Side-chain swaps in a minibinder against a chitooligosaccharide deacetylase

The starting design is a 66-residue minibinder with four helices and an acidic tail, seated against a helix near the C-terminus of its target, a chitooligosaccharide deacetylase from Alphaproteobacteria. All structures and outcomes here are computed from models of the interface, and none is measured.

Target sequence, possibly one domain of the protein: MTRAVGIIFHGIGTPKRDVEADEVPYWLSIEKFQAALDQITNGSSGIEYVVTFDDGNSSDYEIALPELIARGLHASFFVLSGRIGVPGFLDATQIRALRDAGMTIGSHGVSHRAWSELDGEELWEELSESREVLEEICGQPVTEAGIPFGKYTARVLRQLRHAGYTAAYTSDTGSMDREAFLRPRTSLTCDMSIESLMSVLSGPPRTIRRQIGMARRRWLP

Starting binder sequence: SMTPEEKFARMEEIFLAQQDGSSSAEDSELFHRGMNRGDDEAFAAFAARNPELRALLADYDDDDDQ

This is the structural model for those sequences.
């Protein structure tokens, strides 16, 4: 079994939209993004990296795609179907360009709601409607989801499977098994030192506190 | 009854036991498949074999929003 480390990027560079206060830490300078990709490219022996982007910001196409291509890197982009074409977010043409460049398109739901807090009908709409919209745009199956806020329960995971997803990406940190349904990732923030980034990329074991939290989330109805 | 700190310490003991060779091979295998490979059926089986852990997890206040 090969250790894999999942990384979450959000926005890059100068936002082309209003950014909420809780989003600000996740917007990286172009220089920090490039440095992170360089570390991923030069990586550790025996560690596979899974690069992912949440929210569907327009910087995914405008900045991230050229940088990924330049380094021969693959990434998955988890897109909010309700924000496609809104200024500062990806439009359908850009989503198809990401797909055509060999990137994976996945669902981040419709409107960035915390899935653990939704009733069954609301949750189903977030999971199935977003998948249908993205599949229509891409002309191919969408089978991967990135969980907004990392907020899930056992019920959320069952509904993801029922909606036809084969992978669910979380924010639980630590390494992942790329063949598992549940795939933990670590968010990068603008204030992370290079030392902290390299620590994340080394694939440290998930702390006991995080293991307990992850176990509880999988237990909750 | 247990304090939150004592509940956490007890859960920590149970989790460490699955990883340091002090629990049964069956428990350690279910824990590994459930926790590290995302196998929900193995996780449920592990939890069913550990009623103390089930009770502790149900009562635990996760502060991962910090």
């Amino acid at each position: 079994m090969t250790r894999a480390v999942g990384i979450i990027f959000h926005g890059i560079g100068t936002p082309k939209r209003d950014v909420e206060a809780d989003e600000v830490p996740y917007w990286l300078s172009i220089e920090k993004f490039q440095a992170a990709l360089d570390q991923i490219t030069n990586g550790s022996s025996g560690i596979e990296y899974v690069v992912t982007f949440d929210d569907g910001n327009s910087s995914d196409y405008e900045i991230a795609l050229p940088e990924l291509i330049a380094r021969g890197l693959h990434a998955s982009f988890f897109v909010l179907s309700g924000r496609i074409g809104v200024p500062g977010f990806l439009d359908a043409t850009q989503i198809r360009a990401l797909r055509d460049a060999g990137m994976t398109i996945g669902s981040h739901g419709v409107s960035h709601r915390a899935w653990s807090e939704l009733d069954g009908e609301e949750l189903w709409e977030e999971l199935s409607e977003s998948r249908e919209v993205l599949e229509e745009i891409c002309g191919q199956p969408v089978t991967e989801a990135g969980i907004p806020f990392g907020k899930y329960t056992a019920r959320v995971l069952r509904q993801l499977r029922h909606a036809g997803y084969t992978a669910a990406y979380t924010s639980d940190t630590g390494s992942m098994d790329r063949e598992a349904f549940l795939r933990p990732r670590t968010s990068l923030t603008c204030d992370m030192s290079i030392e902290s980034l390299m620590s994340v990329l080394s694939g440290p074991p998930r702390t006991i506190r995080r293991q307990i939290g992850m176990a509880r989330r999988r237990w909750l109805p | 009854s247990m304090t939150p700190e004592e509940k956490f310490a007890r859960m920590e003991e149970i989790f460490l036991a699955q990883q340091d060779g002090s629990s049964s091979a069956e428990d350690s295998e279910l824990f590994h498949r459930g926790m590290n490979r995302g196998d929900d059926e193995a996780f449920a089986a592990f939890a069913a074999r550990n009623p103390e852990l089930r009770a502790l997890l149900a009562d635990y206040d996760d502060d991962d929003d910090q």

The target helix mixes hydrophobic residues with arginines. From binder helix 1, F8, M11, E12, F15 and L16 cover target I208, R209, Q211, I212 and A215, while Q19 hydrogen-bonds to target Q211. In helix 2, G34 makes a backbone hydrogen bond to target R218, M35 rests on target Q211, and R37 pairs with target D177. In helix 3, D40 forms salt bridges with target R161 and R218, and F43 and A47 lie against target W219, as does R54 of helix 4. Binder L57 and Y60 meet target R216, and tail residues D62 and D63 pair with target R217 and R209, respectively. This design is the first reference, the running best against which each mutant is compared.

The first mutant combines E12M, L16W and D40Y and is far less likely to bind, by the model. In the reference, binder E12 and L16 lie against target I208, and D40 pairs with target R161 and R218. The mutant cannot be placed reliably, so its contacts are unknown. Lost charge pairing and crowding by tryptophan are both plausible causes.

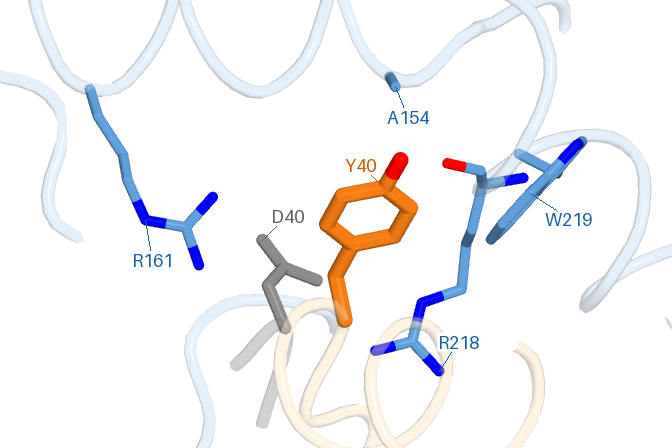
D40Y near target R161 and R218, with the mutant laid onto the reference pose, the old side chain in gray, the new one in orange and target residues in blue. In every panel, a dashed line is a polar contact in that particular model; some don't hold up in repeat predictions, and the text doesn't count them.

The swap L57D, in helix 4, is predicted to be harmful. Leucine contacts target A215 and R216 and makes a backbone hydrogen bond to the latter. Aspartate forms a salt bridge with R216 but gives up that hydrogen bond and the A215 contact. Although binder M35 and L53 gain contacts elsewhere, a charge pair seems a poor substitute for a nonpolar fit here.

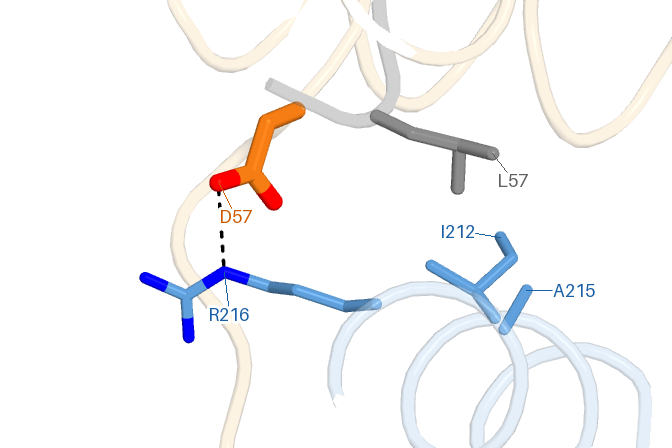
L57D beside target I212, A215 and R216.

With D64H, in the tail, predicted affinity is about unchanged. Neither aspartate nor histidine keeps a steady contact with the target, which may explain why this charge is dispensable in the starting design.

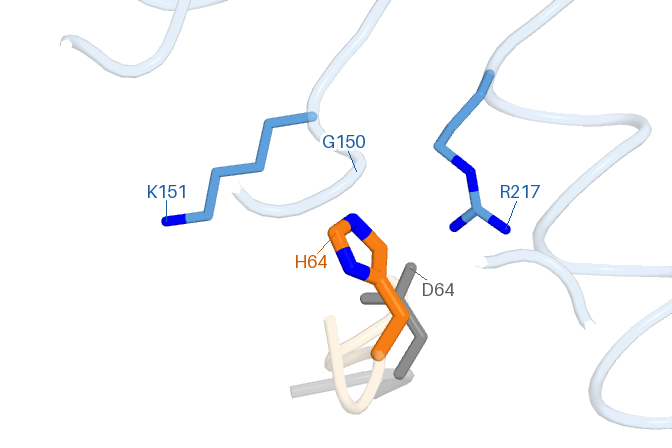
D64H with target G150, K151 and R217.

A58K, in helix 4, is expected neither to help nor to hurt. Alanine and lysine both only graze target R216, so the added positive charge probably stays clear of the interface. The starting design remains the reference.

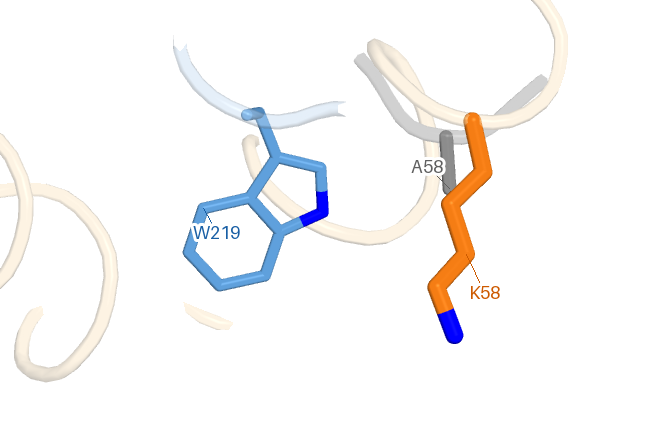
A58K shown with target W219.

The mutant carrying L16P, G34W and Y60K is predicted to bind far more weakly. Before the swaps, binder L16 touches target I208, G34 bonds to target R218, and Y60 engages target R209, I212 and R216. Afterwards, the model finds no dependable binding arrangement. Proline could disrupt helix 1, tryptophan may not fit where glycine sits, and lysine brings a positive charge near arginines, but these effects cannot be separated.

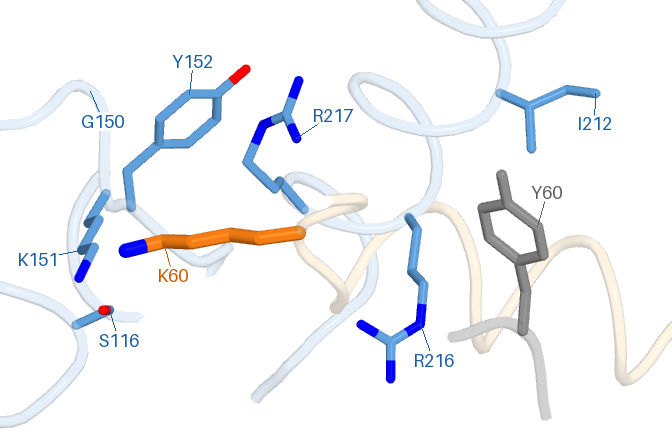
Y60K near target I212, R216 and R217, with the mutant superimposed on the reference pose.

Together, F15M, R37E and L57F are predicted to be harmless, with no clear benefit. Methionine keeps the contacts of binder F15 with target Q211, I212 and A215. Phenylalanine at 57 keeps those of leucine and also reaches target W219. Glutamate at 37 loses target M1 and D177, and binder Y60 releases target R209 and I212. Gains and losses may cancel, or each may be small. The swaps are not kept.

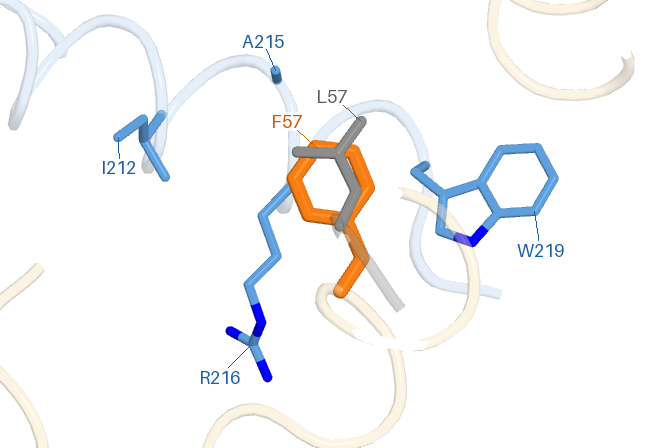
L57F among target I212, A215, R216 and W219.

The tail swap D62P produces a large increase in predicted affinity. Aspartate forms a salt bridge with target R217, whereas proline rests against target R216 and makes a backbone hydrogen bond to R217. Binder D63 gains contact with target K151 and binder D65 with target R209, although Y60 loses its hydrogen bond to R209. Proline restricts the backbone and may hold the tail in a shape that presents its remaining acids to this basic surface. This mutant becomes the reference.

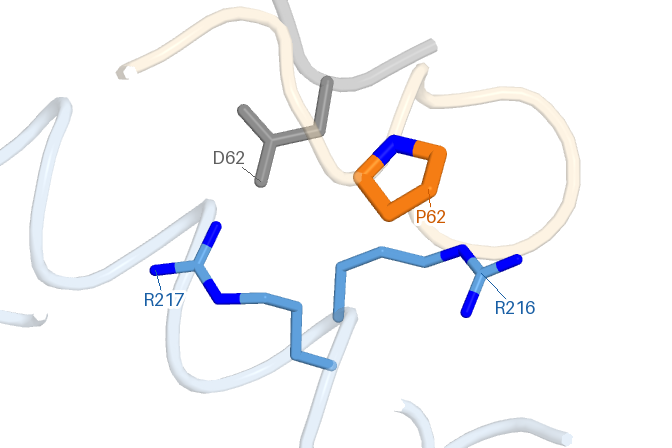
D62P beside target R216 and R217, with the earlier binder laid onto the new pose.

D40Q, in helix 3, is expected to hurt. Salt bridges with target R161 and R218 give way to a hydrogen bond with R218, and binder D65 trades its pairing with target R217 for R209. A neutral amide apparently cannot replace a negative charge between these arginines.

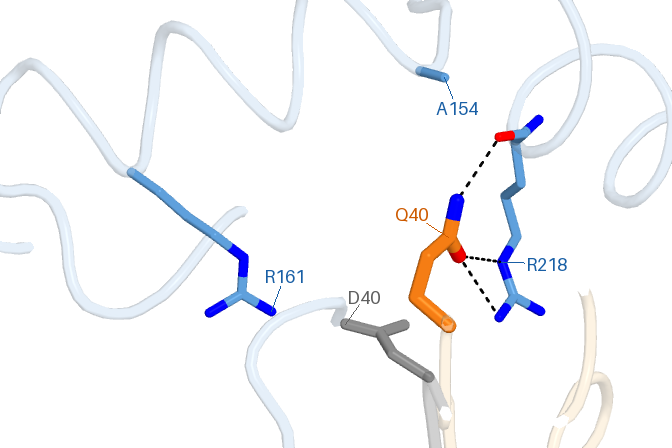
D40Q with target A154, R161 and R218.

Q19N, in helix 1, probably lowers predicted affinity. Glutamine hydrogen-bonds to target Q211, while asparagine makes no lasting contact, presumably because it is one methylene shorter. The reference is unchanged.

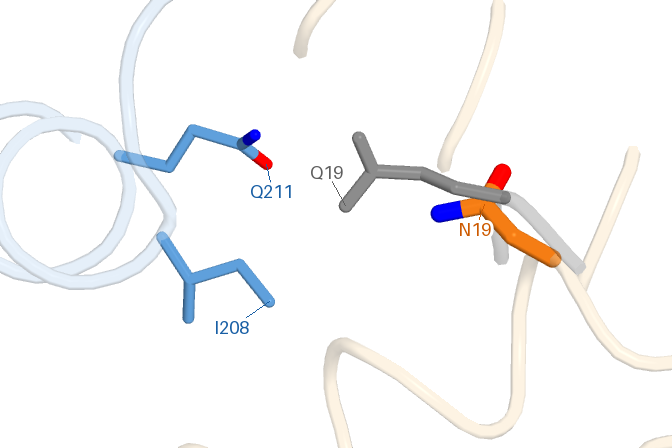
Q19N near target I208 and Q211.

Combining M35L, R37H and P62R makes the design much less likely to bind, by the model. Leucine at 35 retains target Q211 and M214 and adds A215 and a backbone bond to R218. Histidine at 37 replaces the salt bridge to target D177 with a hydrogen bond and touches target A180. Arginine at 62 loses the proline contacts and sits close to target R209, where repulsion is plausible. Binder D40 also parts from target R161, and D63 from target K151, so the cause may be spread across the interface.

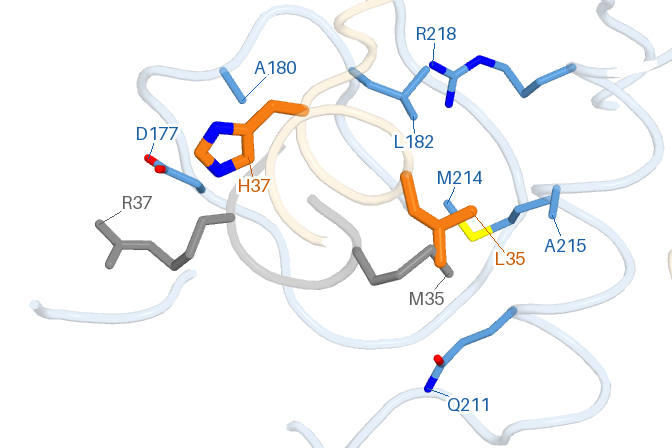
M35L and R37H with target D177, A180, Q211, M214, A215 and R218.

With F8L, Q19R and D65I, predicted affinity decreases sharply. Leucine at 8 keeps target R209 but no longer reaches I212, and arginine at 19 leans on target I208 instead of bonding to Q211. In the reference, binder D65 forms salt bridges with target R210 and R217 and a backbone bond to R210; isoleucine merely brushes target R209. Binder P62 also loses its bond to R217. A loosened tail is a reasonable explanation, though all three swaps may contribute.

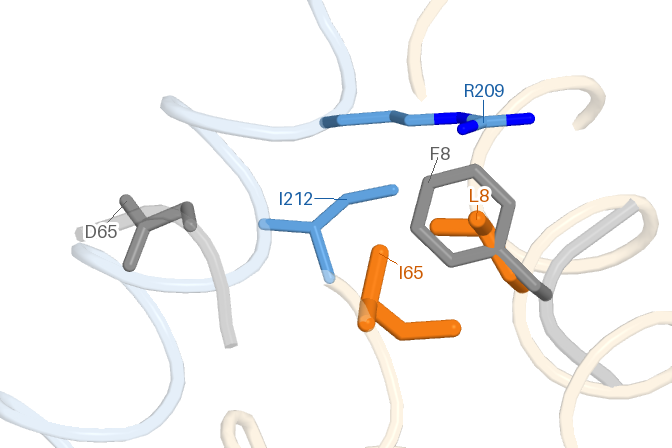
D65I and F8L near target R209 and I212, with the earlier binder laid onto the new pose.

The mutant with Q19N, S28N and A47M is predicted to bind more tightly. Asparagine at 19 gives up the hydrogen bond to target Q211, and position 28, in helix 2, has no stable contact before or after. Methionine at 47 lies against target W219, as alanine does, and binder M35 gains target A215. Since Q19N alone is probably unfavorable, fuller coverage of the tryptophan by methionine is an attractive explanation, but no mutant isolates it. All three swaps join D62P in the new reference.

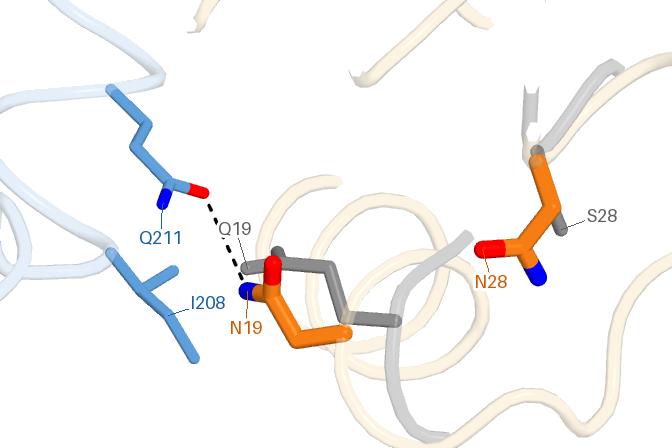
Q19N and S28N shown with target I208 and Q211.

N19K, R37E and M47A are together predicted to be very harmful. Position 19 still only skims target I208 and Q211. Glutamate at 37 leaves target M1 and lies at the edge of target D177 and A180, while alanine at 47 still touches target W219. Binder D65 loses its salt bridge to target R210, though it gains target G213 and binder N36 bonds to target R3. Like charges near D177 and a smaller side chain on W219 may matter, but the contacts do not fully explain so large a drop.

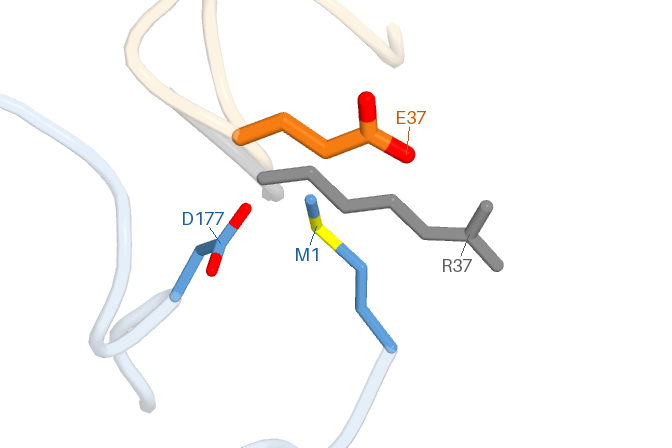
R37E with target M1 and D177.

The swaps E12I, L57D and D63H are expected to hurt greatly. In the reference, these positions contact target I208, the A215 and R216 pair, and K151, respectively. No reliable placement emerges for the mutant. L57D is unfavorable alone in the starting design and likely contributes, while removing acids at 12 and 63 may reduce attraction to the basic site.

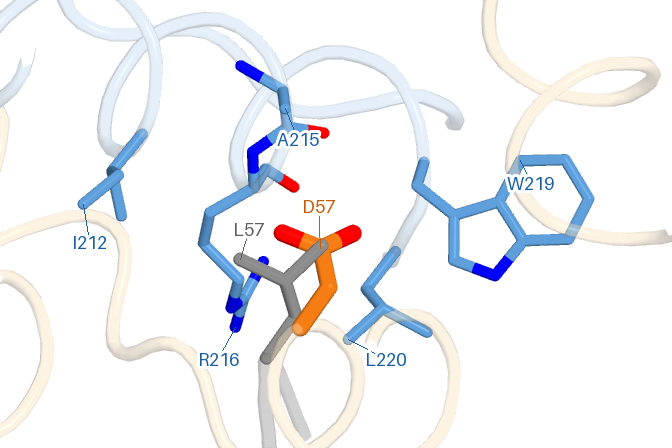
L57D near target A215, R216 and W219, with the mutant superimposed on the reference pose.

N36D, in helix 2, leaves predicted affinity about where it is. Asparagine lightly touches target S175 and R206, and aspartate does the same while also grazing target D177. No salt bridge forms with R206. Binder Q66 gains a hydrogen bond to the backbone of target G150 without evident benefit, and the swap is not carried forward.

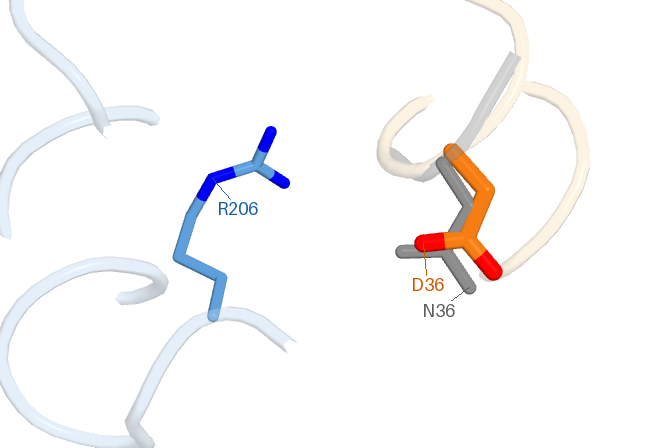
N36D beside target R206.

A mutant combining M35L, F43V and D65Y is predicted to bind much more weakly. Leucine at 35 exchanges a backbone bond to target R206 for one to R218 and reaches W219. Valine at 43 keeps only target W219, where phenylalanine also spans A215 and R218. Tyrosine at 65 loses the salt bridges to target R210 and R217. The backbone bond of binder G34 shifts from target R218 to W219, and binder D40 no longer pairs with its arginines. This pattern suggests both a displaced helical contact and a released tail.

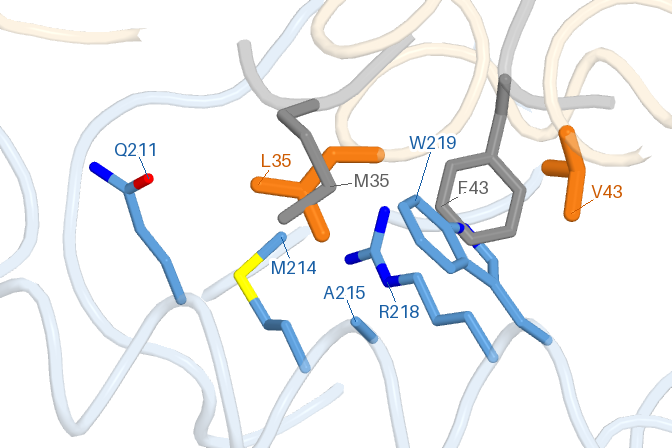
M35L and F43V among target Q211, M214, A215, R218 and W219.

The best design overall carries Q19N, S28N, A47M and D62P. It is predicted to bind far more tightly than the starting design, and its interface is modelled with confidence.

Final binder sequence: SMTPEEKFARMEEIFLAQNDGSSSAEDNELFHRGMNRGDDEAFAAFMARNPELRALLADYDPDDDQ

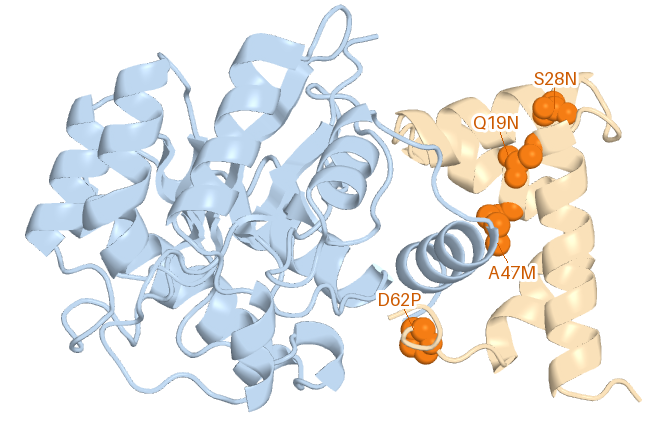
The final complex, with the target in pale blue, the binder in pale orange and the side chains from Q19N, S28N, A47M and D62P as orange spheres.

The predictions favor a binder that covers the nonpolar face of the target helix and places acids at the surrounding arginines. Binder F8, M11, F15 and L16 supply hydrophobic cover for target I208 and I212, and M35, F43, M47, L57 and Y60 extend it across A215, R216 and W219. Methionine at 15 and phenylalanine at 57 appear tolerated. Single swaps give the clearest support to proline at 62, aspartate at 40 between target R161 and R218, and leucine over aspartate at 57. Combined swaps suggest, less directly, keeping aspartate at 65 for target R210 and R217 and large nonpolar side chains at 8, 43 and 47.

The predictions disfavor neutralizing binder D40 or putting an acid at 57, even one that forms a salt bridge. Positive charges at 60 or 62 and proline within helix 1 also look best avoided, although they occur only alongside other swaps. Peripheral positions 36 and 58 accept the swaps tried, as does 64 in the starting design, though D64 pairs with target R209 in the final one and may be less free to change there.